A tryptophan stands out at this site, on a helix near the target's C-terminal end, with a methionine and a phenylalanine close by. The target is a NYN domain-containing protein from a Planctomycetota bacterium, possibly just one domain of it.

Target sequence: MSRHGALHVLVDGHNVLHLDPRLRGLIAASPERARAELERLLANRPRVVLFYDGGPGGVVSEARRQGLAIDYSGAGSADDRIMRWLLFHPDARATLVSDDAELTRRARAVGARILPARGFLDAVQGGPEAPVKPDRALSPAEVDEWMKIFGVEE

The starting design is a 65-residue helical minibinder: SESEKREKLLEIIANFIQFFEDHSKSDEDIDEIIFIERILQKSEDIEDLKEFLKFLKELLKEIMQ

This is the structural model for those sequences.
């Protein structure tokens, strides 16, 4: 059952693995170690789904490791699995992490927000988990004024 | 300047997130919003911040119903 209003982050595994400098070096020696490291960095994020091409047995399958959902495309493509996910969860507020131009064009067309894969893991690993606090609270009137200036209202 | 606009957008986003933390019943949603904000703070594209703010506004409407 889809949770109404639930936030999801969809990660293009192949794209992230090849764009992150730390993981790119591991792929040539051991793709398994590179995937394990990515999975460890994303562990215990229940709203994240990590998509890979291929997978065990060459079939579409799903796994959960360290509190992380993983989707394997089998003989097809992870791009098509991502697009299928988006179409089957139209009420989800999904964000796709990928630098692939064609995939991101397709995902935007169905309403997904796009975040770059380059630098993604630096952001995930950087800094304390504490939220950023504003220097001062803005009044509701100030917020409304700035929202209109930025064109976010109506 | 564009730098000033970006800083103001980030400040507004932070105010919305503080409001969600104060009023939301879903710690999981708050954790994901903070995660996305952290990623967006690295973005050079001010339009990404505007789209996120639009998203937060719509989410607020749904929570407050």
């Amino acid at each position: 059952m889809s949770r109404h209003g639930a936030l999801h982050v969809l990660v293009d595994g192949h794209n992230v693995l090849h764009l992150d400098p730390r993981l790119r070096g591991l792929i040539a020696a051991s793709p398994e170690r590179a995937r394990a490291e990515l999975e460890r960095l994303l562990a215990n994020r229940p709203r994240v789904v990590l998509f890979y091409d291929g997978g065990p047995g060459g079939v579409v399958s799903e796994a959960r490791r360290q509190g992380l959902a993983i989707d394997y495309s089998g003989a097809g493509s992870a791009d098509d699995r991502i697009m299928r996910w988006l179409l089957f969860h139209p009420d989800a507020r999904a964000t796709l992490v990928s630098d692939d131009a064609e995939l991101t064009r397709r995902a935007r067309a169905v309403g997904a927000r796009i975040l770059p894969a380059r630098g993604f893991l630096d952001a995930v690993q950087g800094g304390p988990e504490a939220p950023v606090k504003p220097d001062r609270a803005l009044s509701p009137a100030e917020v409304d004024e700035w929202m209109k200036i930025f064109g976010v209202e109506e | 300047s564009e730098s000033e606009k970006r800083e103001k957008l980030l400040e507004i986003i932070a105010n919305f997130i503080q409001f969600f933390e104060d009023h939301s019943k879903s710690d999981e949603d708050i954790d994901e919003i903070i995660f996305i904000e952290r990623i967006l703070q690295k973005s050079e594209d001010i339009e990404d911040l505007k789209e996120f703010l639009k998203f937060l506004k719509e989410l607020l409407k749904e929570i407050m119903q």

Every structure here is predicted, and every binding outcome is inferred from those structures, with nothing measured.

The first candidate changes I to A at position 33 and F to D at position 55, and is predicted to improve binding. The start has no reliable docking arrangement, but now the binder's D55, on helix 3, rests against target A6 and R93 and forms a salt bridge with R113. A33, on helix 2, only grazes target L7. An acid plausibly suits those arginines better than phenylalanine does, though neither edit is tried alone. This becomes the current lead.

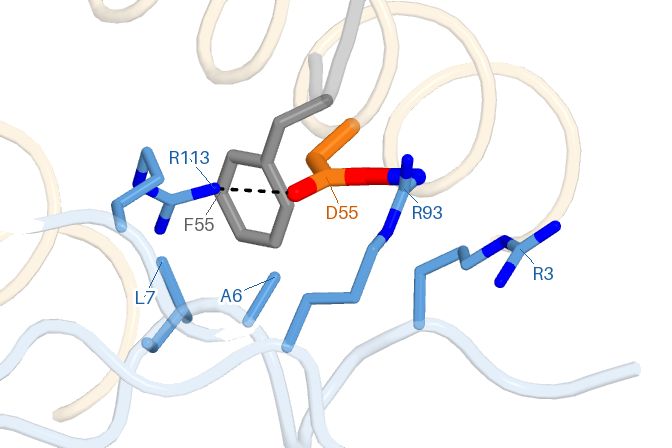
F to D at binder position 55 near target A6, R93 and R113, with the old side chain gray, the new one orange and target residues blue. Here and below, any dashes link polar atoms that lie close in one sampled model; a bond that most other predictions lack is treated as absent in the text.

Next come F to I at position 35, I to D at position 39 and L to G at position 53. Computed binding goes down. In the current lead, F35 lies against target V9, R45, F120 and V124, I39 against target L115 and F120, and L53 against target M147. The candidate has no dependable pose, perhaps because it shrinks two hydrophobic side chains and puts a charge on a greasy patch.

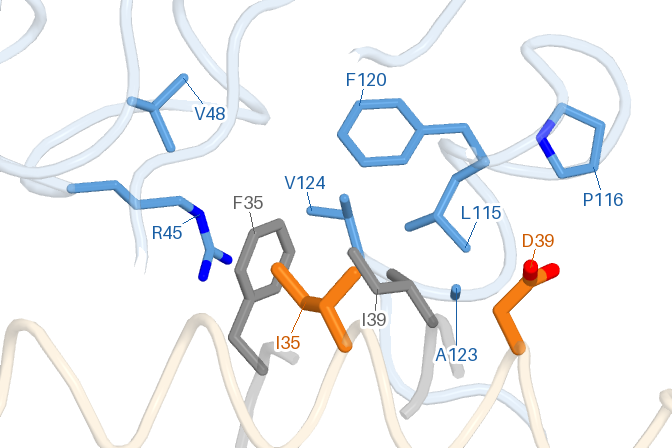
F to I at position 35 and I to D at position 39, with target R45, L115, F120 and V124.

A candidate with D to E at position 29, E to R at position 51 and L to E at position 53 is far inferior by the score. Previously D29 pairs with target R47, E51 lies against target R113 and L53 covers target M147. Now the binder cannot be placed with confidence. Arginine facing arginine and an acid facing methionine are both reasonable suspects.

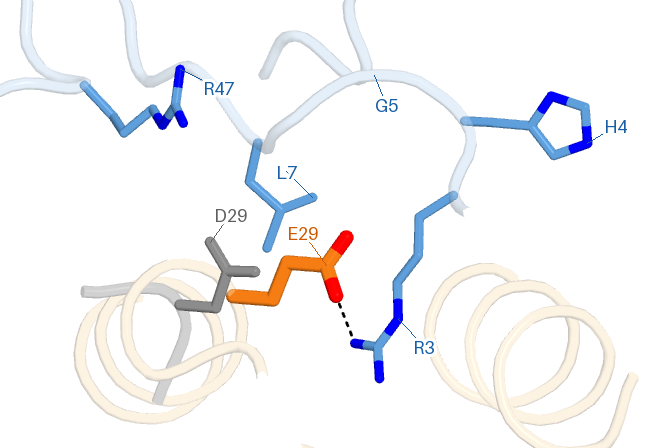
D to E at position 29, with target L7 and R47.

Changing A to G at position 33 and L to Y at position 40 is predicted to impair binding severely. A33 has little contact to lose, while L40 sits on target L115, and again no reliable pose emerges. Glycine may destabilize helix 2, or tyrosine's hydroxyl may fit poorly near that leucine.

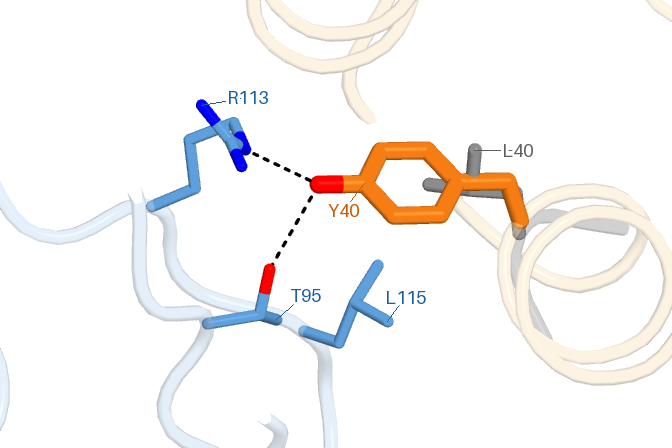
L to Y at position 40, with target T95, R113 and L115.

With I to L at position 39 and E to S at position 51, computed binding goes up sharply. L39 keeps the contacts with target L115 and F120. S51 stays against target R113 and adds hydrogen bonds to it, including one through the backbone, while the binder's D48 gains a hydrogen bond to the backbone of target I114. The small serine may let helix 3 settle closer to this strand. Both edits enter the current lead.

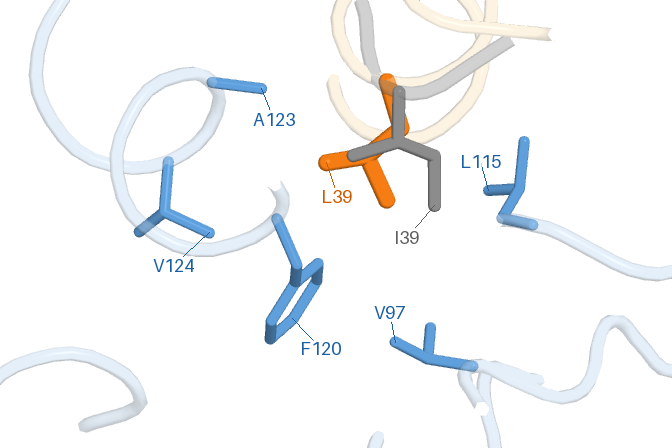
I to L at position 39, with target L115, F120, A123 and V124.

K to F at position 50, on its own, is inferior by the score. Both side chains lie against target F150 and V152, so the ring finds no new partner. The binder's F19 gains contacts around target L138 and K42 loses target A123, which does not clearly explain the decline.

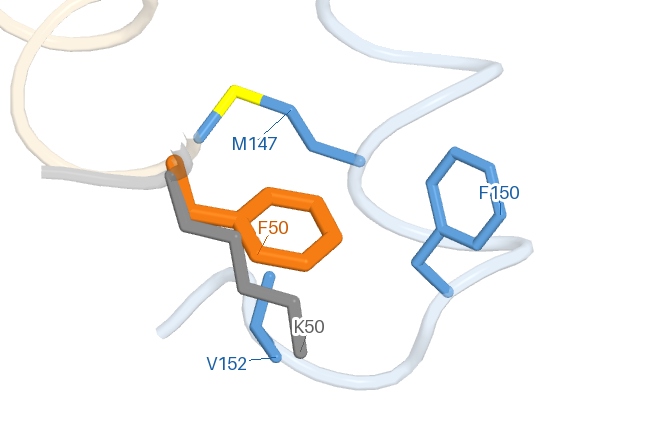
K to F at position 50, with target M147, F150 and V152.

L to F at position 40 is predicted to improve binding. Leucine reaches only target L115, whereas phenylalanine also covers T95 and R113, suggesting there is room for a flat, nonpolar ring. On helix 1, the binder's E11 picks up target P134 and I12 picks up target L138, and N15 now hydrogen-bonds to L138 backbone to backbone. F40 joins the current lead.

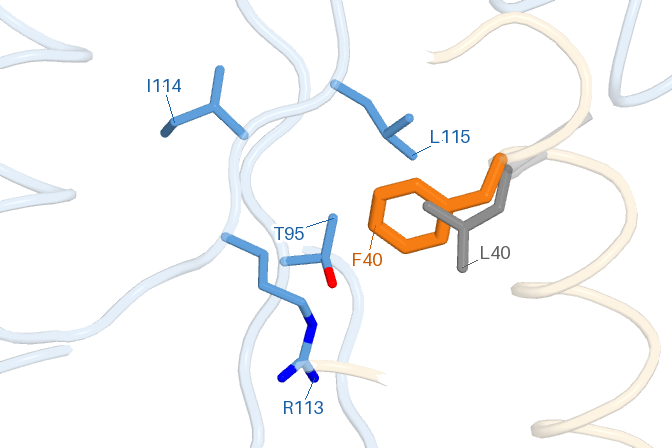
L to F at position 40, with target T95, R113 and L115.

When the only edit is K to Y at position 42, computed binding goes down. The lysine has no consistent partner, and the tyrosine reaches target G119, D122 and A123. However, the binder's I12 loses target L138 and F16 loses target P140. Added contact at one spot need not improve the whole interface.

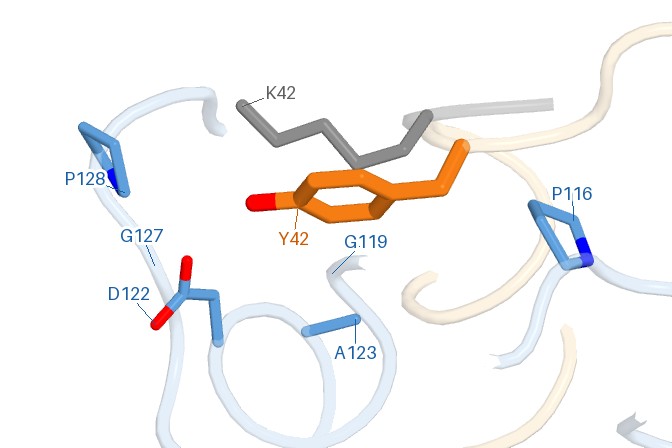
K to Y at position 42, with target G119, D122 and A123.

Combining L to A at position 9, F to W at position 35 and E to I at position 62 is predicted to impair binding. A9 still meets target F150, with less side chain to offer. W35 keeps target R45 and V124 and adds L42 and V48. I62 gives up the glutamate's salt bridge to target R93, a plausible cost, although the three effects cannot be separated.

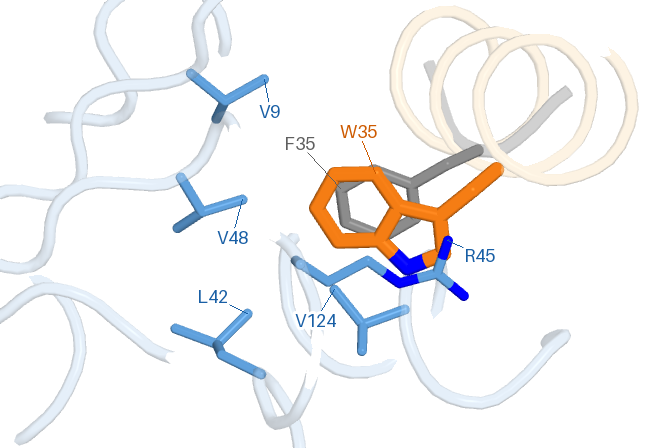
F to W at position 35, with target L42, R45, V48 and V124.

The next candidate has A to V at position 33, F to Y at position 40 and D to W at position 45, and it is far inferior by the score. V33, like alanine, hardly reaches target L7. Y40 hydrogen-bonds to target T95 and keeps L115 but loses R113. In the binder's loop, W45 forfeits a salt bridge to target R108 and finds no lasting replacement. The binder also shifts, possibly from losing its hold on both arginines.

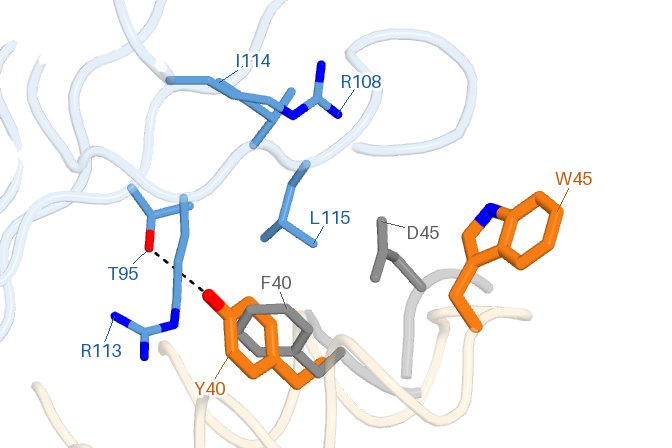
F to Y at position 40 and D to W at position 45, with target T95, R108, R113 and L115.

Computed binding falls with N to M at position 15 and L to K at position 60. N15 lies against target P134 and L138, with a backbone hydrogen bond to the latter. M15 touches L138 and V143 but lacks that bond. Position 60 contributes little contact either way. The binder moves, and its K8 and I12 come off target F150, so the cost may lie in how helix 1 is seated.

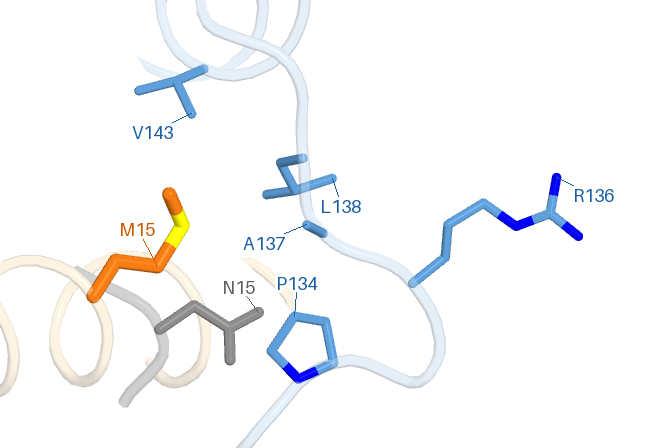
N to M at position 15, with target P134, L138 and V143.

L to V at position 39 together with D to E at position 48 is predicted to impair binding greatly. Leucine spans target L115, F120, A123 and V124, and the shorter valine misses V124. E48 preserves the salt bridge to target R108 and the hydrogen bond to the I114 backbone, while its packing moves from R113 to I114. An underfilled hydrophobic patch seems the likelier problem.

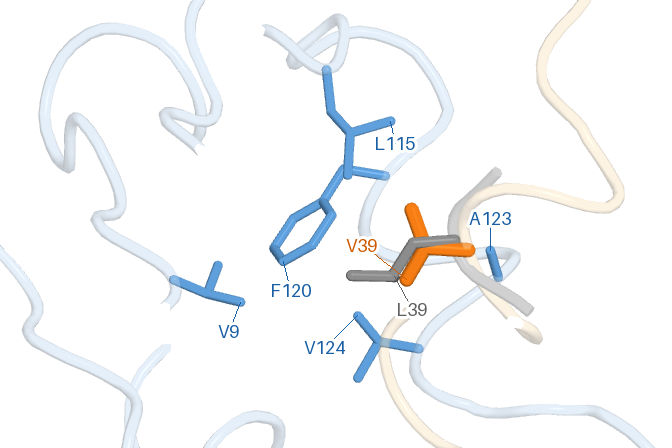
L to V at position 39, with target L115, F120, A123 and V124.

For L to G at position 9 plus F to Y at position 35, computed binding drops steeply. Glycine all but loses leucine's contact with target F150, and the binder's K8 loses that ring too. Y35 touches target V9 in place of R45 and V124. Either disturbed patch could account for the result.

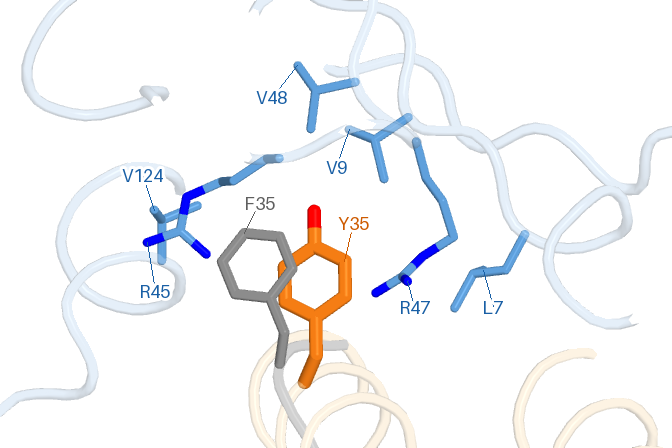
F to Y at position 35, with target V9, R45 and V124.

L to I at position 39, reversing an earlier edit, is inferior by the score. Isoleucine keeps target L115, F120 and A123 but trades V124 for V9. Like valine, it branches next to the backbone, which may fit this patch less well and is less favorable in a helix. This isolates a preference for leucine in the current lead.

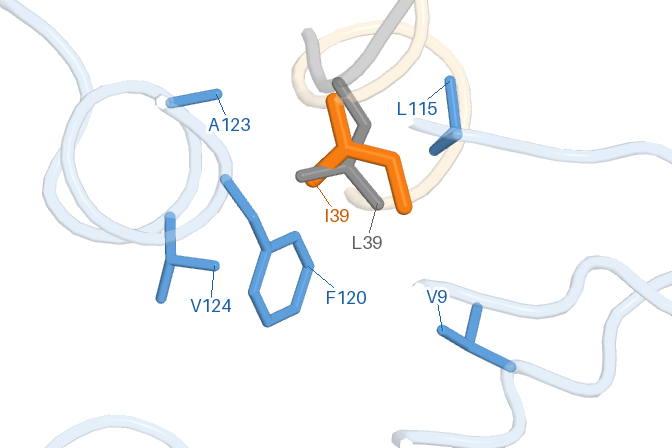
L to I at position 39, with target V9, L115, F120, A123 and V124.

Another candidate carries D to E at position 29, F to W at position 35 and L to D at position 59. It is far inferior by the score. E29 loses aspartate's salt bridge to target R47, while W35 keeps target R45 and V124 and adds V48. D59 exchanges hydrophobic contact with target L7 for a salt bridge to R93. The gains apparently fail to cover the losses.

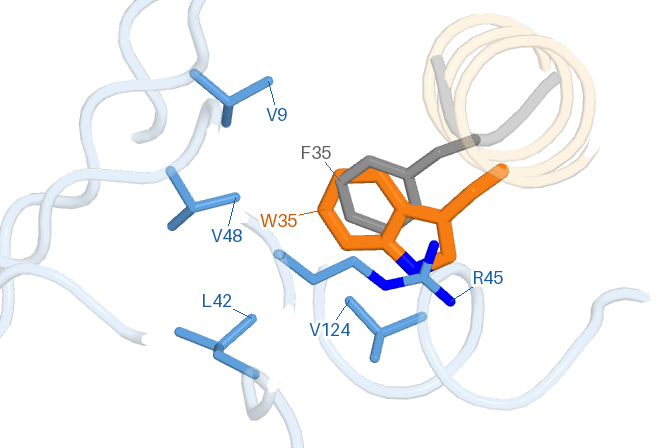
F to W at position 35, with target R45, V48 and V124.

K to R at position 61 is predicted to impair binding. Neither side chain holds a steady contact with the target, and only a few contacts change elsewhere. The contacts leave this result unexplained.

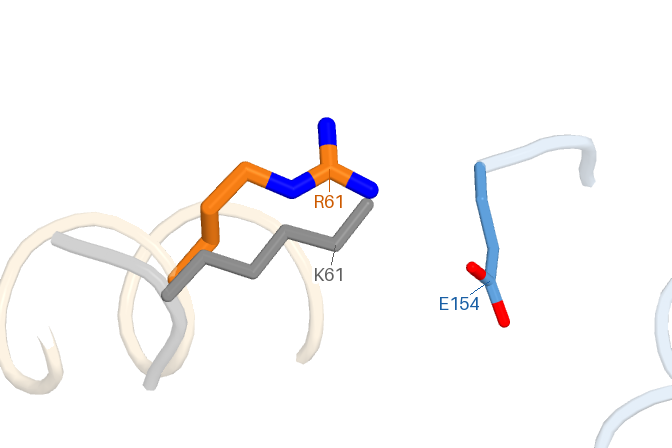
K to R at position 61, with target E154.

With L to E at position 9 alone, computed binding goes down a long way. Leucine rests on target F150, whereas glutamate scarcely reaches it, and the binder's K5 loses the ring as well. Consistent with the alanine and glycine candidates, this suggests F150 needs a substantial nonpolar partner.

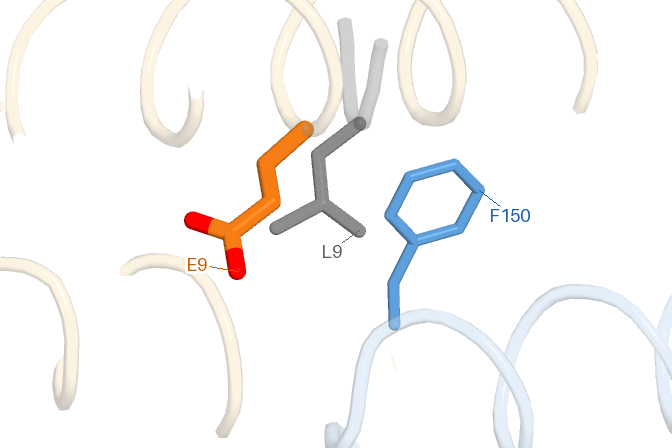
L to E at position 9, with target F150.

Pairing N to Y at position 15 with D to N at position 48 is predicted to impair binding heavily. Y15 leaves target P134 and L138 for V143. N48 retains the hydrogen bond to the target I114 backbone but loses the R108 salt bridge and the R113 contact. Both the bulk at 15 and the missing charge at 48 could matter.

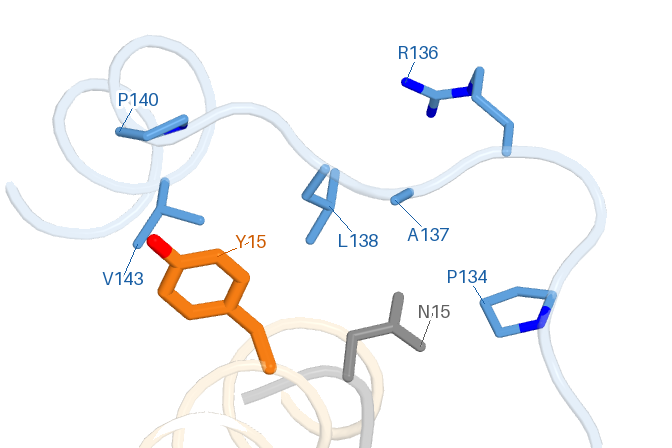
N to Y at position 15, with target P134, L138 and V143.

A candidate with E to M at position 32, K to Y at position 42 and D to E at position 48 is superior by the score. Glutamate at 32 touches target L7 and R47, and methionine adds H8, V9 and V48, a largely nonpolar strand surface. Y42 gains target A123. E48 keeps its links to target R108, R113 and the I114 backbone while also packing on I114. Since the other two edits appear earlier in inferior candidates, M32 is the likeliest contributor, but it is never isolated. All three are kept.

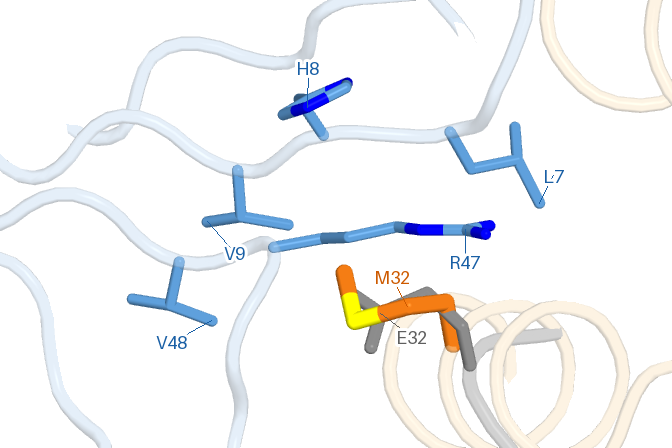
E to M at position 32, with target L7, H8, V9, R47 and V48.

That candidate is the best overall, far superior to the start by the score and with a confidently predicted interface. It carries M32, A33, L39, F40, Y42, E48, S51 and D55.

Final sequence: SESEKREKLLEIIANFIQFFEDHSKSDEDIDMAIFIERLFQYSEDIEELKSFLKDLKELLKEIMQ

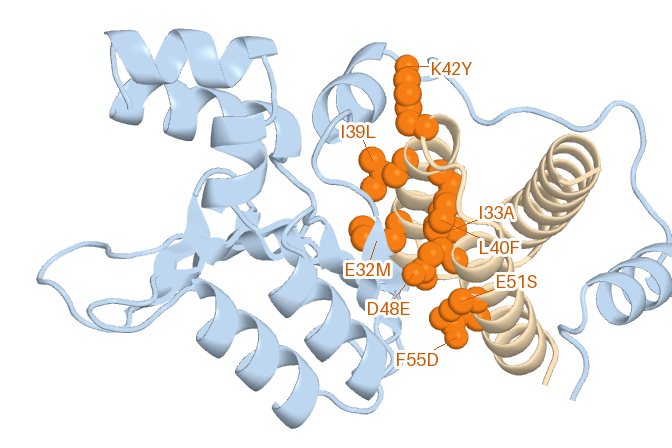
The final complex, with the target pale blue, the binder pale orange and side chains that differ from the start as orange spheres.

For this target, the predictions favor a hydrophobic face on binder helix 2: leucine at 39 against target L115 and F120, phenylalanine at 40 over R113 and L115, phenylalanine at 35 by R45 and V124, and probably methionine at 32 across L7, V9 and V48. On helix 1, they favor leucine at 9 against target F150, beside I12 on W146 and F150, and asparagine at 15 along the L138 loop. On helix 3, L53 covers target M147 and a small, polar S51 hydrogen-bonds to R113.

Around those contacts, the favored design matches target arginines with acids: binder positions 28 and 29 for R47, 45 and 48 for R108, 55 for R93 and R113, and 58 and 62 for R93. The single edits argue against glutamate at 9, isoleucine at 39, phenylalanine at 50, arginine at 61 and tyrosine at 42 by itself. More tentatively, because the evidence comes from combined edits, avoid glycine in the helices, charges at 39, 53 or 59, bulky residues at 15, tyrosine at 35 or 40, tryptophan at 35 and removing the acids that pair with those arginines.